# Matching a nanobody to the mixed surface of a response regulator domain

A surface that mixes exposed leucine and methionine with lysine and glutamate poses a chemical problem: a binder must cover the hydrocarbon without depriving the neighbouring charges of both water and partners. Here that surface is formed by helices and loops of a bacterial response regulatory domain-containing protein, and the binder is a nanobody. All structures and changes in binding described below are computational predictions, not observations.

Target sequence: MNNLKETTVKNILIIEDNENMLRMMSDLLGRAGYSILTATDGVQGLKKFKTHTPDLVITDIIMPDKEGLEVIMELNKQQPRPKVIAVSGGGILEPQTYLSLAKKLGADNTLAKPFRPAELLSLVKQLLA

Starting nanobody: DVQLVESGGGVVQPGGSLRLSCVASGYTGIPLLAGWYRQAPGKEREKVAHITEDGITDYADSAKGRFTISRDESKNTVYLQMNSLRPEDTAAYYCRALYLELMEAYWGQGTLVTVSS

Predicted starting complex, target first:
Amino acid sequence: MNNLKETTVKNILIIEDNENMLRMMSDLLGRAGYSILTATDGVQGLKKFKTHTPDLVITDIIMPDKEGLEVIMELNKQQPRPKVIAVSGGGILEPQTYLSLAKKLGADNTLAKPFRPAELLSLVKQLLA
Amino acid sequence: DVQLVESGGGVVQPGGSLRLSCVASGYTGIPLLAGWYRQAPGKEREKVAHITEDGITDYADSAKGRFTISRDESKNTVYLQMNSLRPEDTAAYYCRALYLELMEAYWGQGTLVTVSS
Repeated sequence: MNNLKETTVKNILIIEDNENMLRMMSDLLGRAGYSILTATDGVQGLKKFKTHTPDLVITDIIMPDKEGLEVIMELNKQQPRPKVIAVSGGGILEPQTYLSLAKKLGADNTLAKPFRPAELLSLVKQLLA
Repeated sequence: DVQLVESGGGVVQPGGSLRLSCVASGYTGIPLLAGWYRQAPGKEREKVAHITEDGITDYADSAKGRFTISRDESKNTVYLQMNSLRPEDTAAYYCRALYLELMEAYWGQGTLVTVSS
């Protein structure tokens, strides 16, 4: 009996302070069959990472308390190291600059806002394949 | 042991200028990202300006056109030139630097800027 749904479910932590964006990403990826954890800031995100050890972290770079670049830097120190997608947009003048920094700090992929839901899903499938 | 020390704050009249300095000690590498943040009483800390290792700068809308971030690598110092100061610029100003080789970010202790007549 071969049932692909019996394979290990991948866990994704989404760190995003915008509630509508967080819901959209959570609904999208949950319907795609991933197990979703959410956090609204970097402090909450890192706490949940340590207790749940997700396979992938999707984090906004610009957040009020703990910036996403610092989150990426701390995730890169973890064992095991999760896959990381850095997301940037929304009022930032040079989002490509910050996404480049995220890559240098260890993000596996980057995604500029606004993005299509299909773009995010494609990156997630590629990283978790 | 990296330390960031800010200086150059003070009291200035509206329309005046100040130059803030942030001197790094304990490491001589160029930060991957350095910048200035500010916090007015009762407000959250906010970005003012950033400068990357490669010299690319970015400014908050409130600072653009009035403030200039720059770096002097020989002095291990990041500057914020603040022109055309307004009362709403009154805040504690903090330097921050993120070092790729150390995989660490550091804050300074802050310097006060007060804009009032």

Numbering is sequential along each chain and follows no antibody scheme. Each mutant is made from, and compared with, the reference, meaning the best design so far. Mutations always belong to the binder.

## The helical face and adjoining loops

Initially, binder Leu32 and Leu33 in CDR1, with Leu98, Leu100 and Met103 in CDR3, cover a patch around target Met73, Leu101 and Leu105. Binder Arg96 forms salt bridges with target Glu67 and Glu70, and binder Glu104 with target Lys77.

The first mutant, L32W with E53Y in CDR2 and L100M, is far inferior by the score. Both original leucines rest against target Lys104 and Leu105, with Leu32 also reaching Leu101, while binder Glu53 only grazes Lys104. The mutant cannot be placed reliably, so crowding by tryptophan is only one possible explanation.

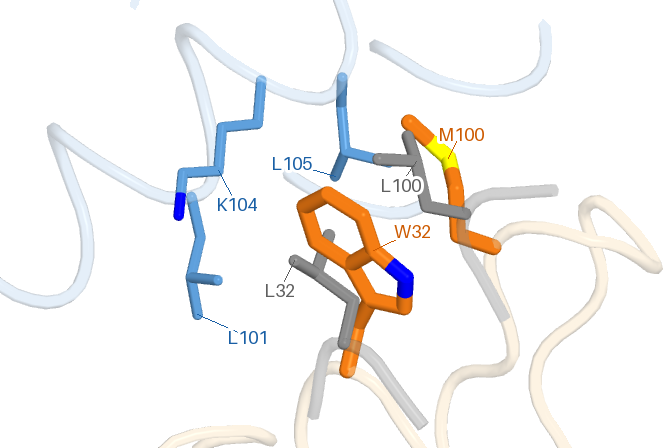
L32W and L100M beside target Leu101, Lys104 and Leu105, with old side chains in gray, new ones in orange and target residues in blue. In every panel, a dashed line is a polar contact in that particular model; only those that persist from model to model count as bonds in the text.

Combining H50P and Y59R in CDR2 gives an expected stronger binder, which becomes the reference. Binder His50 and Asp58 lose their hydrogen bonds to target Tyr98, and framework Tyr37 stops packing against target Glu67. Instead, Pro50 lies against target Ile92 and Leu93, and Asp58 against Ile92. Where Tyr59 scarcely reached Leu93, Arg59 hydrogen-bonds to the backbone of target Gly91, pairs backbone to backbone with Ile92 and contacts Glu94. CDR2 thus shifts its hold toward the target loop.

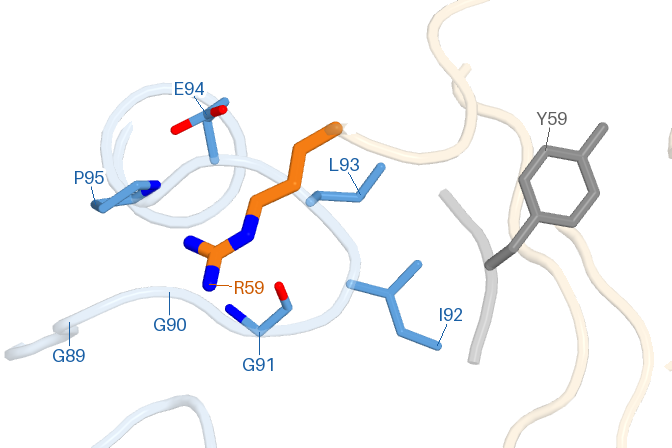
Y59R with target Gly89, Gly90, Gly91, Ile92, Leu93, Glu94 and Pro95, the old binder superimposed on the new pose.

The reversion R59Y is inferior by the score. Tyrosine makes no lasting contact, binder Pro50 and Asp58 release the loop, and Asp58 returns to target Tyr98. New packing of binder Ala105 against target Glu70 does not compensate. Arg59 therefore appears to secure the loop for its neighbours as well, and it stays.

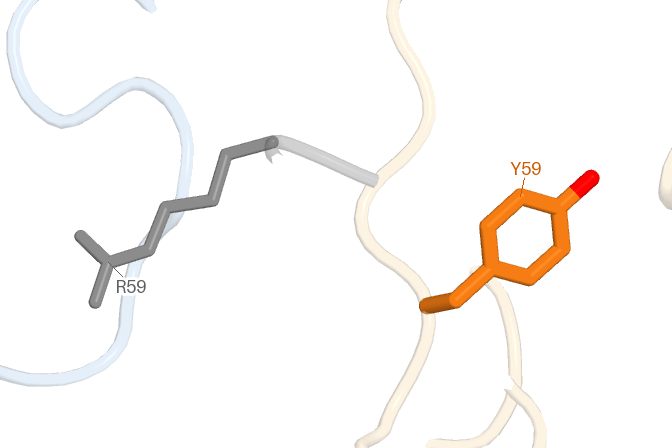
R59Y, with the old binder superimposed on the new pose and no target residue near enough to draw.

With P50T, R96G and L100F, the nanobody is expected to be a far weaker binder. The replaced residues supplied loop packing, the salt bridge to target Glu70 and cover for target Lys104 and Leu105, respectively. No dependable arrangement emerges, and the three effects cannot be separated.

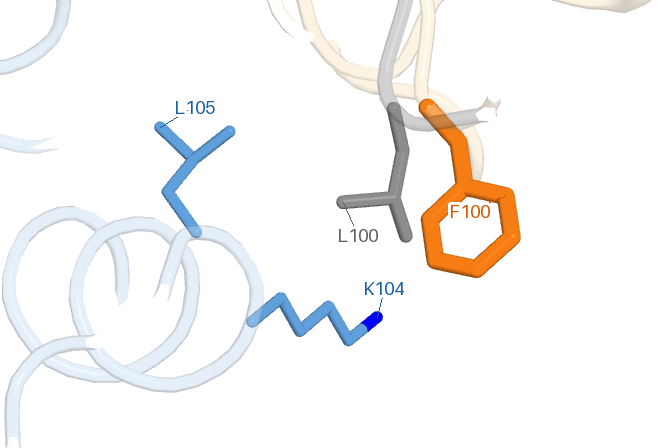
L100F near target Lys104 and Leu105, with the mutant overlaid on the earlier design's pose.

The combination L32K, T52G and E53H is also far inferior by the score. In the reference, binder Thr52 skims target Leu93 and Thr97, and Glu53 skims Lys104, whereas Leu32 sits on the hydrophobic patch. Placing a positive charge there, beside Lys104, is plausibly costly, although the mutant's pose is too uncertain to confirm this.

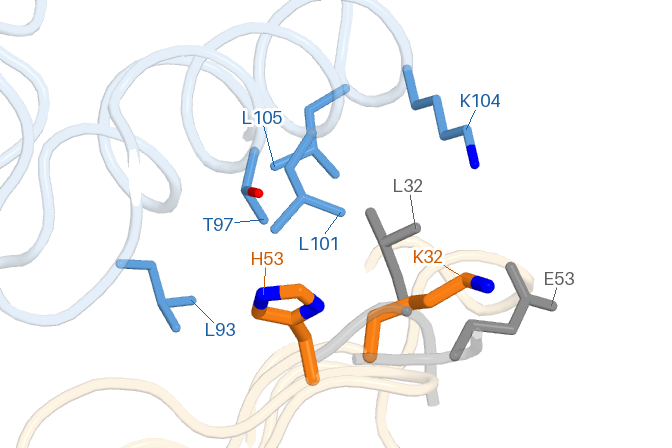
L32K and E53H with target Leu93, Thr97, Leu101, Lys104 and Leu105.

## The hydrophobic patch and its borders

I30V in CDR1 leaves the score essentially unchanged and is not retained. Neither side chain touches the target consistently, so removing a methylene group probably matters little.

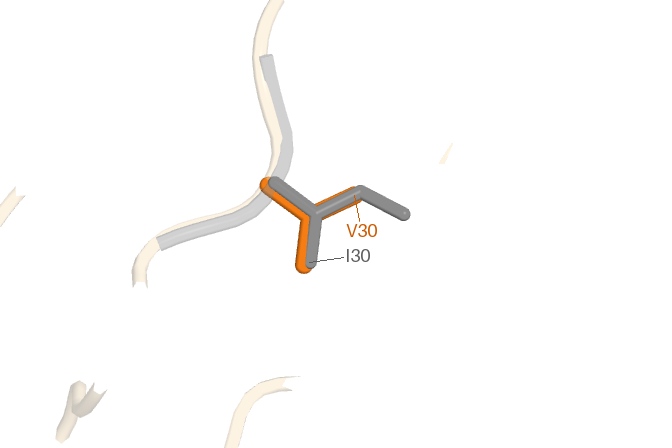
I30V, with no target residue close enough to show.

The CDR3 pair L98I and A105G is likewise about level with the reference, which stands. Ile98 keeps leucine's contact with target Met73 but not with Leu105. Binder Ala105 brushes target Glu70 and Met73, and glycine brushes only Met73. This part of the interface seems to tolerate modest reshaping.

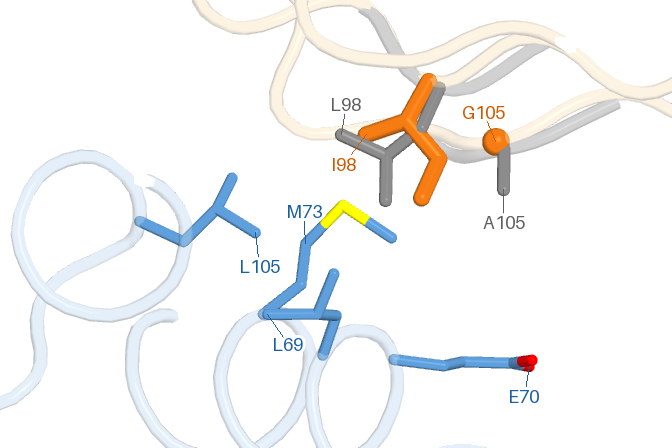
L98I and A105G with target Leu69, Glu70, Met73 and Leu105.

Replacing three charged residues through R59F, R96Y and E104L yields a predicted far weaker binder. Phe59 lets go of the target loop, as do binder Pro50 and Asp58. Tyr96 lies against target Glu70 without a salt bridge, and Leu104 hardly reaches Met73 or its former partner Lys77. Although binder Ala105 gains contact with Glu70, packing apparently cannot replace these polar interactions when they are lost together.

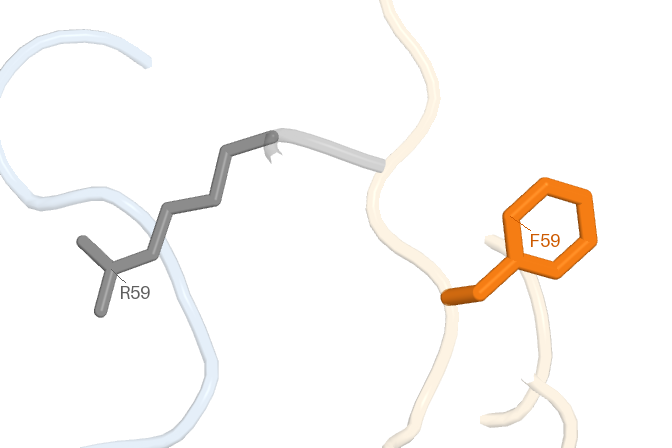
R59F, with the old binder overlaid on the new pose and no target residue within drawing distance.

L32V alone is inferior by the score. Valine only grazes target Leu101, Lys104 and Leu105, all of which leucine covers, and binder Leu98 also loses Leu105. Hydrophobicity seems insufficient here without leucine's reach.

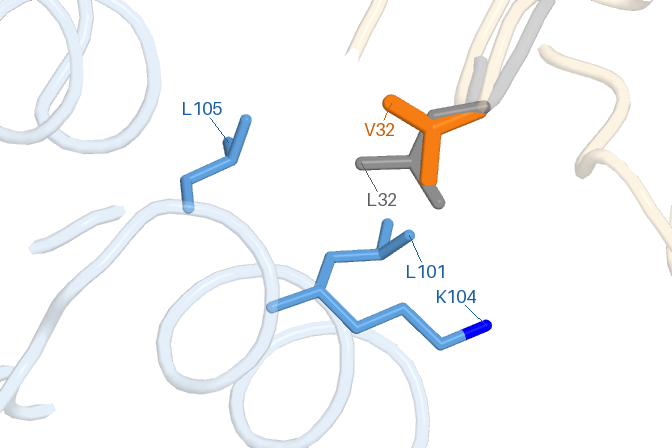
L32V facing target Leu101, Lys104 and Leu105.

The mutant carrying P50L, E53D and M103Q is superior by the score, and all three mutations enter the reference. Leu50 preserves packing against target Ile92 and Leu93. Asp53, though shorter than glutamate, turns a marginal contact with target Lys104 into a salt bridge, and binder Thr52 now meets target Leu101. Met103 lay against target Met73, Asn76 and Leu105, whereas Gln103 concentrates on Asn76 and hydrogen-bonds to it. Better polar pairing around the patch is a reasonable explanation, but no single mutation can be credited.

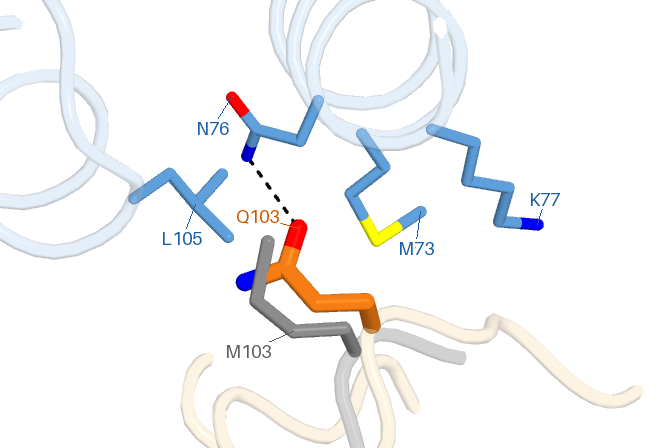
M103Q among target Met73, Asn76, Lys77 and Leu105.

Introducing threonines through L32T, D53T and I56T is expected to make a much weaker binder. Thr32 retains only a faint touch on target Leu101, Thr53 loses the Lys104 salt bridge, and Thr56 in CDR2 gives up isoleucine's contact with target Thr97. Packing by binder Thr52 and Gln103 also recedes, while Tyr37 gains a hydrogen bond to target Glu67. Threonine probably lacks the nonpolar surface or charge that these positions supplied.

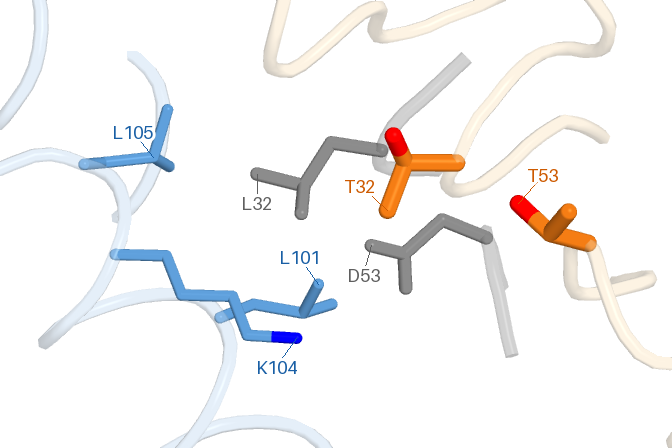
L32T and D53T with target Leu101, Lys104 and Leu105.

## The target loop at Ile92 and Leu93

Together, L50H and D58G in CDR2 and E101R in CDR3 score about the same as the reference and are not adopted. Histidine contacts target Ile92 and Leu93 as leucine does. Gly58 merely skims these residues, where aspartate packed against Ile92, and binder position 101 has no stable partner with either charge.

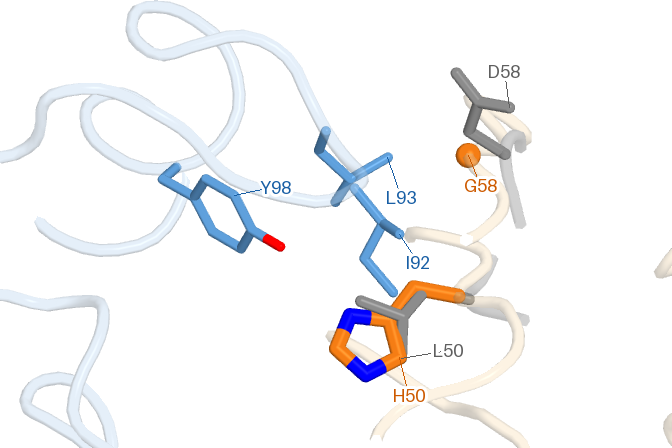
L50H and D58G with target Ile92, Leu93 and Tyr98.

D58G by itself is expected to be a stronger binder and becomes the reference. Packing against target Ile92 again dwindles to a light touch, so the contacts do not explain the gain. Glycine may relax the backbone or avoid the cost of partly burying a carboxylate. The comparison suggests that L50H, E101R or both offset this benefit in the preceding mutant.

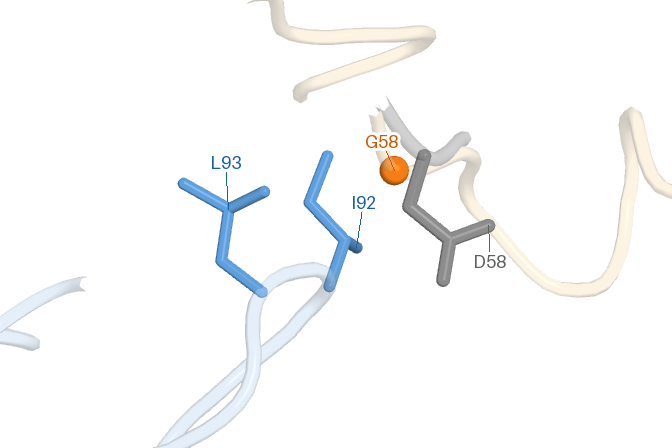
D58G beside target Ile92 and Leu93.

## The helices beneath CDR3

Pairing R96Y with L100H proves inferior by the score. Tyr96 replaces the salt bridge to target Glu70 with a hydrogen bond, and His100 trades packing against target Lys104 and Leu105 for a hydrogen bond to the Lys104 backbone. Elsewhere, binder Tyr37 bonds to target Glu67, and Gln103 gains target Met73 but loses its Asn76 hydrogen bond. Binder Thr52 leaves Leu101, and the reference's salt bridge from binder Asp54 to Lys104 disappears. The new interactions seem not to repay those lost.

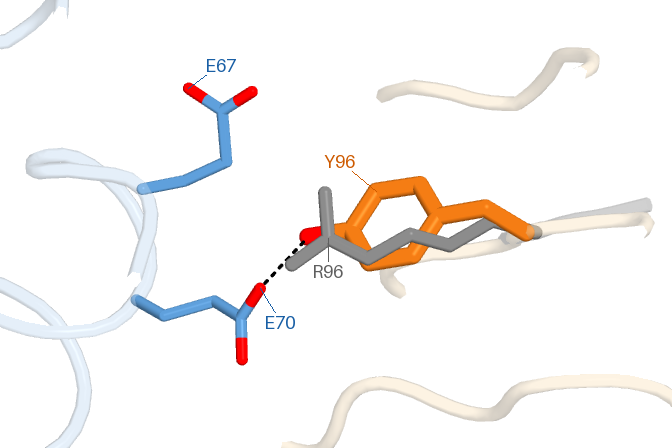
R96Y with target Glu67 and Glu70.

A weaker binder is predicted for L33F with L100R. Phe33 still meets target Leu101, and Arg100 still lies against Lys104 and Leu105, so the contacts offer no clear cause. The ring may fit less well, or arginine may be repelled by Lys104.

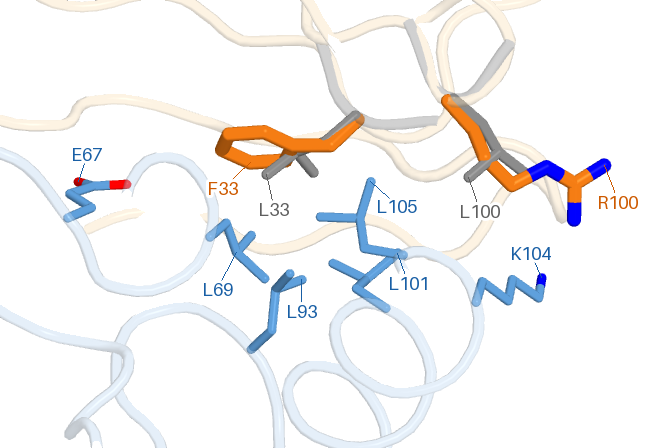
L100R and L33F with target Glu67, Leu69, Leu93, Leu101, Lys104 and Leu105.

Q103F is inferior by the score. Phenylalanine spreads across target Met73, Asn76, Lys77 and Leu105, but glutamine's hydrogen bond to Asn76 and the one from its backbone to Lys77 are lost, as is binder Asp54's salt bridge to Lys104. Broader packing appears to be worth less here than polar complementarity.

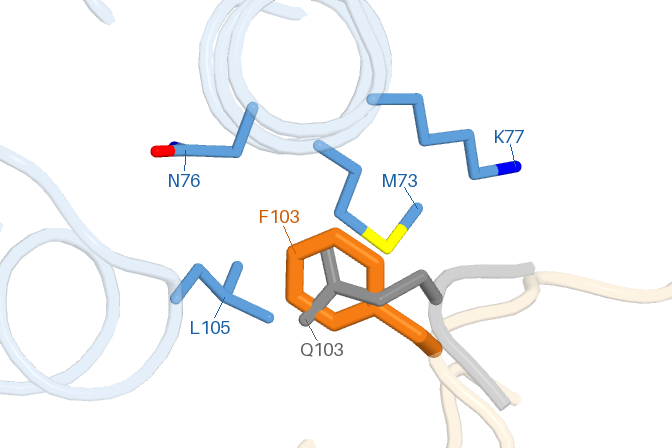
Q103F among target Met73, Asn76, Lys77 and Leu105.

## The interface as a whole

The best design carries H50L, E53D, D58G, Y59R and M103Q. It is expected to be a far stronger binder than the starting nanobody, and its interface is modelled with confidence.

Final nanobody: DVQLVESGGGVVQPGGSLRLSCVASGYTGIPLLAGWYRQAPGKEREKVALITDDGITGRADSAKGRFTISRDESKNTVYLQMNSLRPEDTAAYYCRALYLELQEAYWGQGTLVTVSS

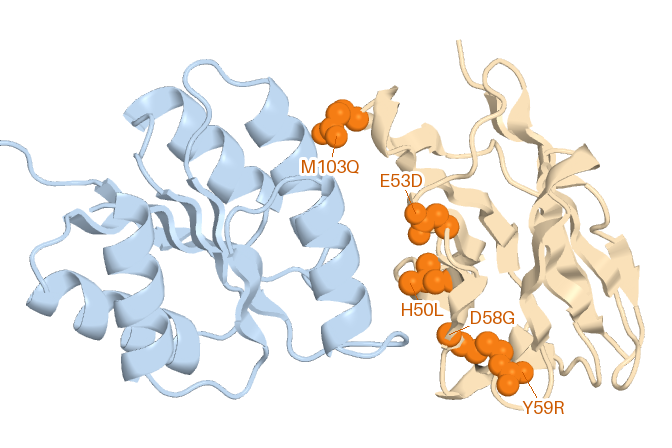
The final complex, with the target in pale blue, the binder in pale orange and side chains that differ from the start as orange spheres.

The predictions favor an aliphatic centre, with binder leucines 32, 33, 98 and 100 covering target Met73, Leu101 and Leu105. Leucine's reach appears important at 32, while 98 accepts isoleucine. Around this centre they favor polar partners: binder Asp53 and Asp54 for target Lys104, Arg96 for Glu70, Glu104 for Lys77 and Gln103 for Asn76. In the final model, framework Lys47 also pairs with target Glu67. Against the loop at target Ile92 and Leu93, the preferred binder residues are Arg59, Gly58 and a packing side chain such as leucine at 50.

Single mutants argue against valine at binder position 32, tyrosine at 59 and phenylalanine at 103. Combined mutants suggest, less directly, that Arg96 and Leu100 are best left in place. Overall, the predictions disfavor putting polar groups on the hydrophobic patch or trading the surrounding salt bridges and hydrogen bonds for aromatic bulk.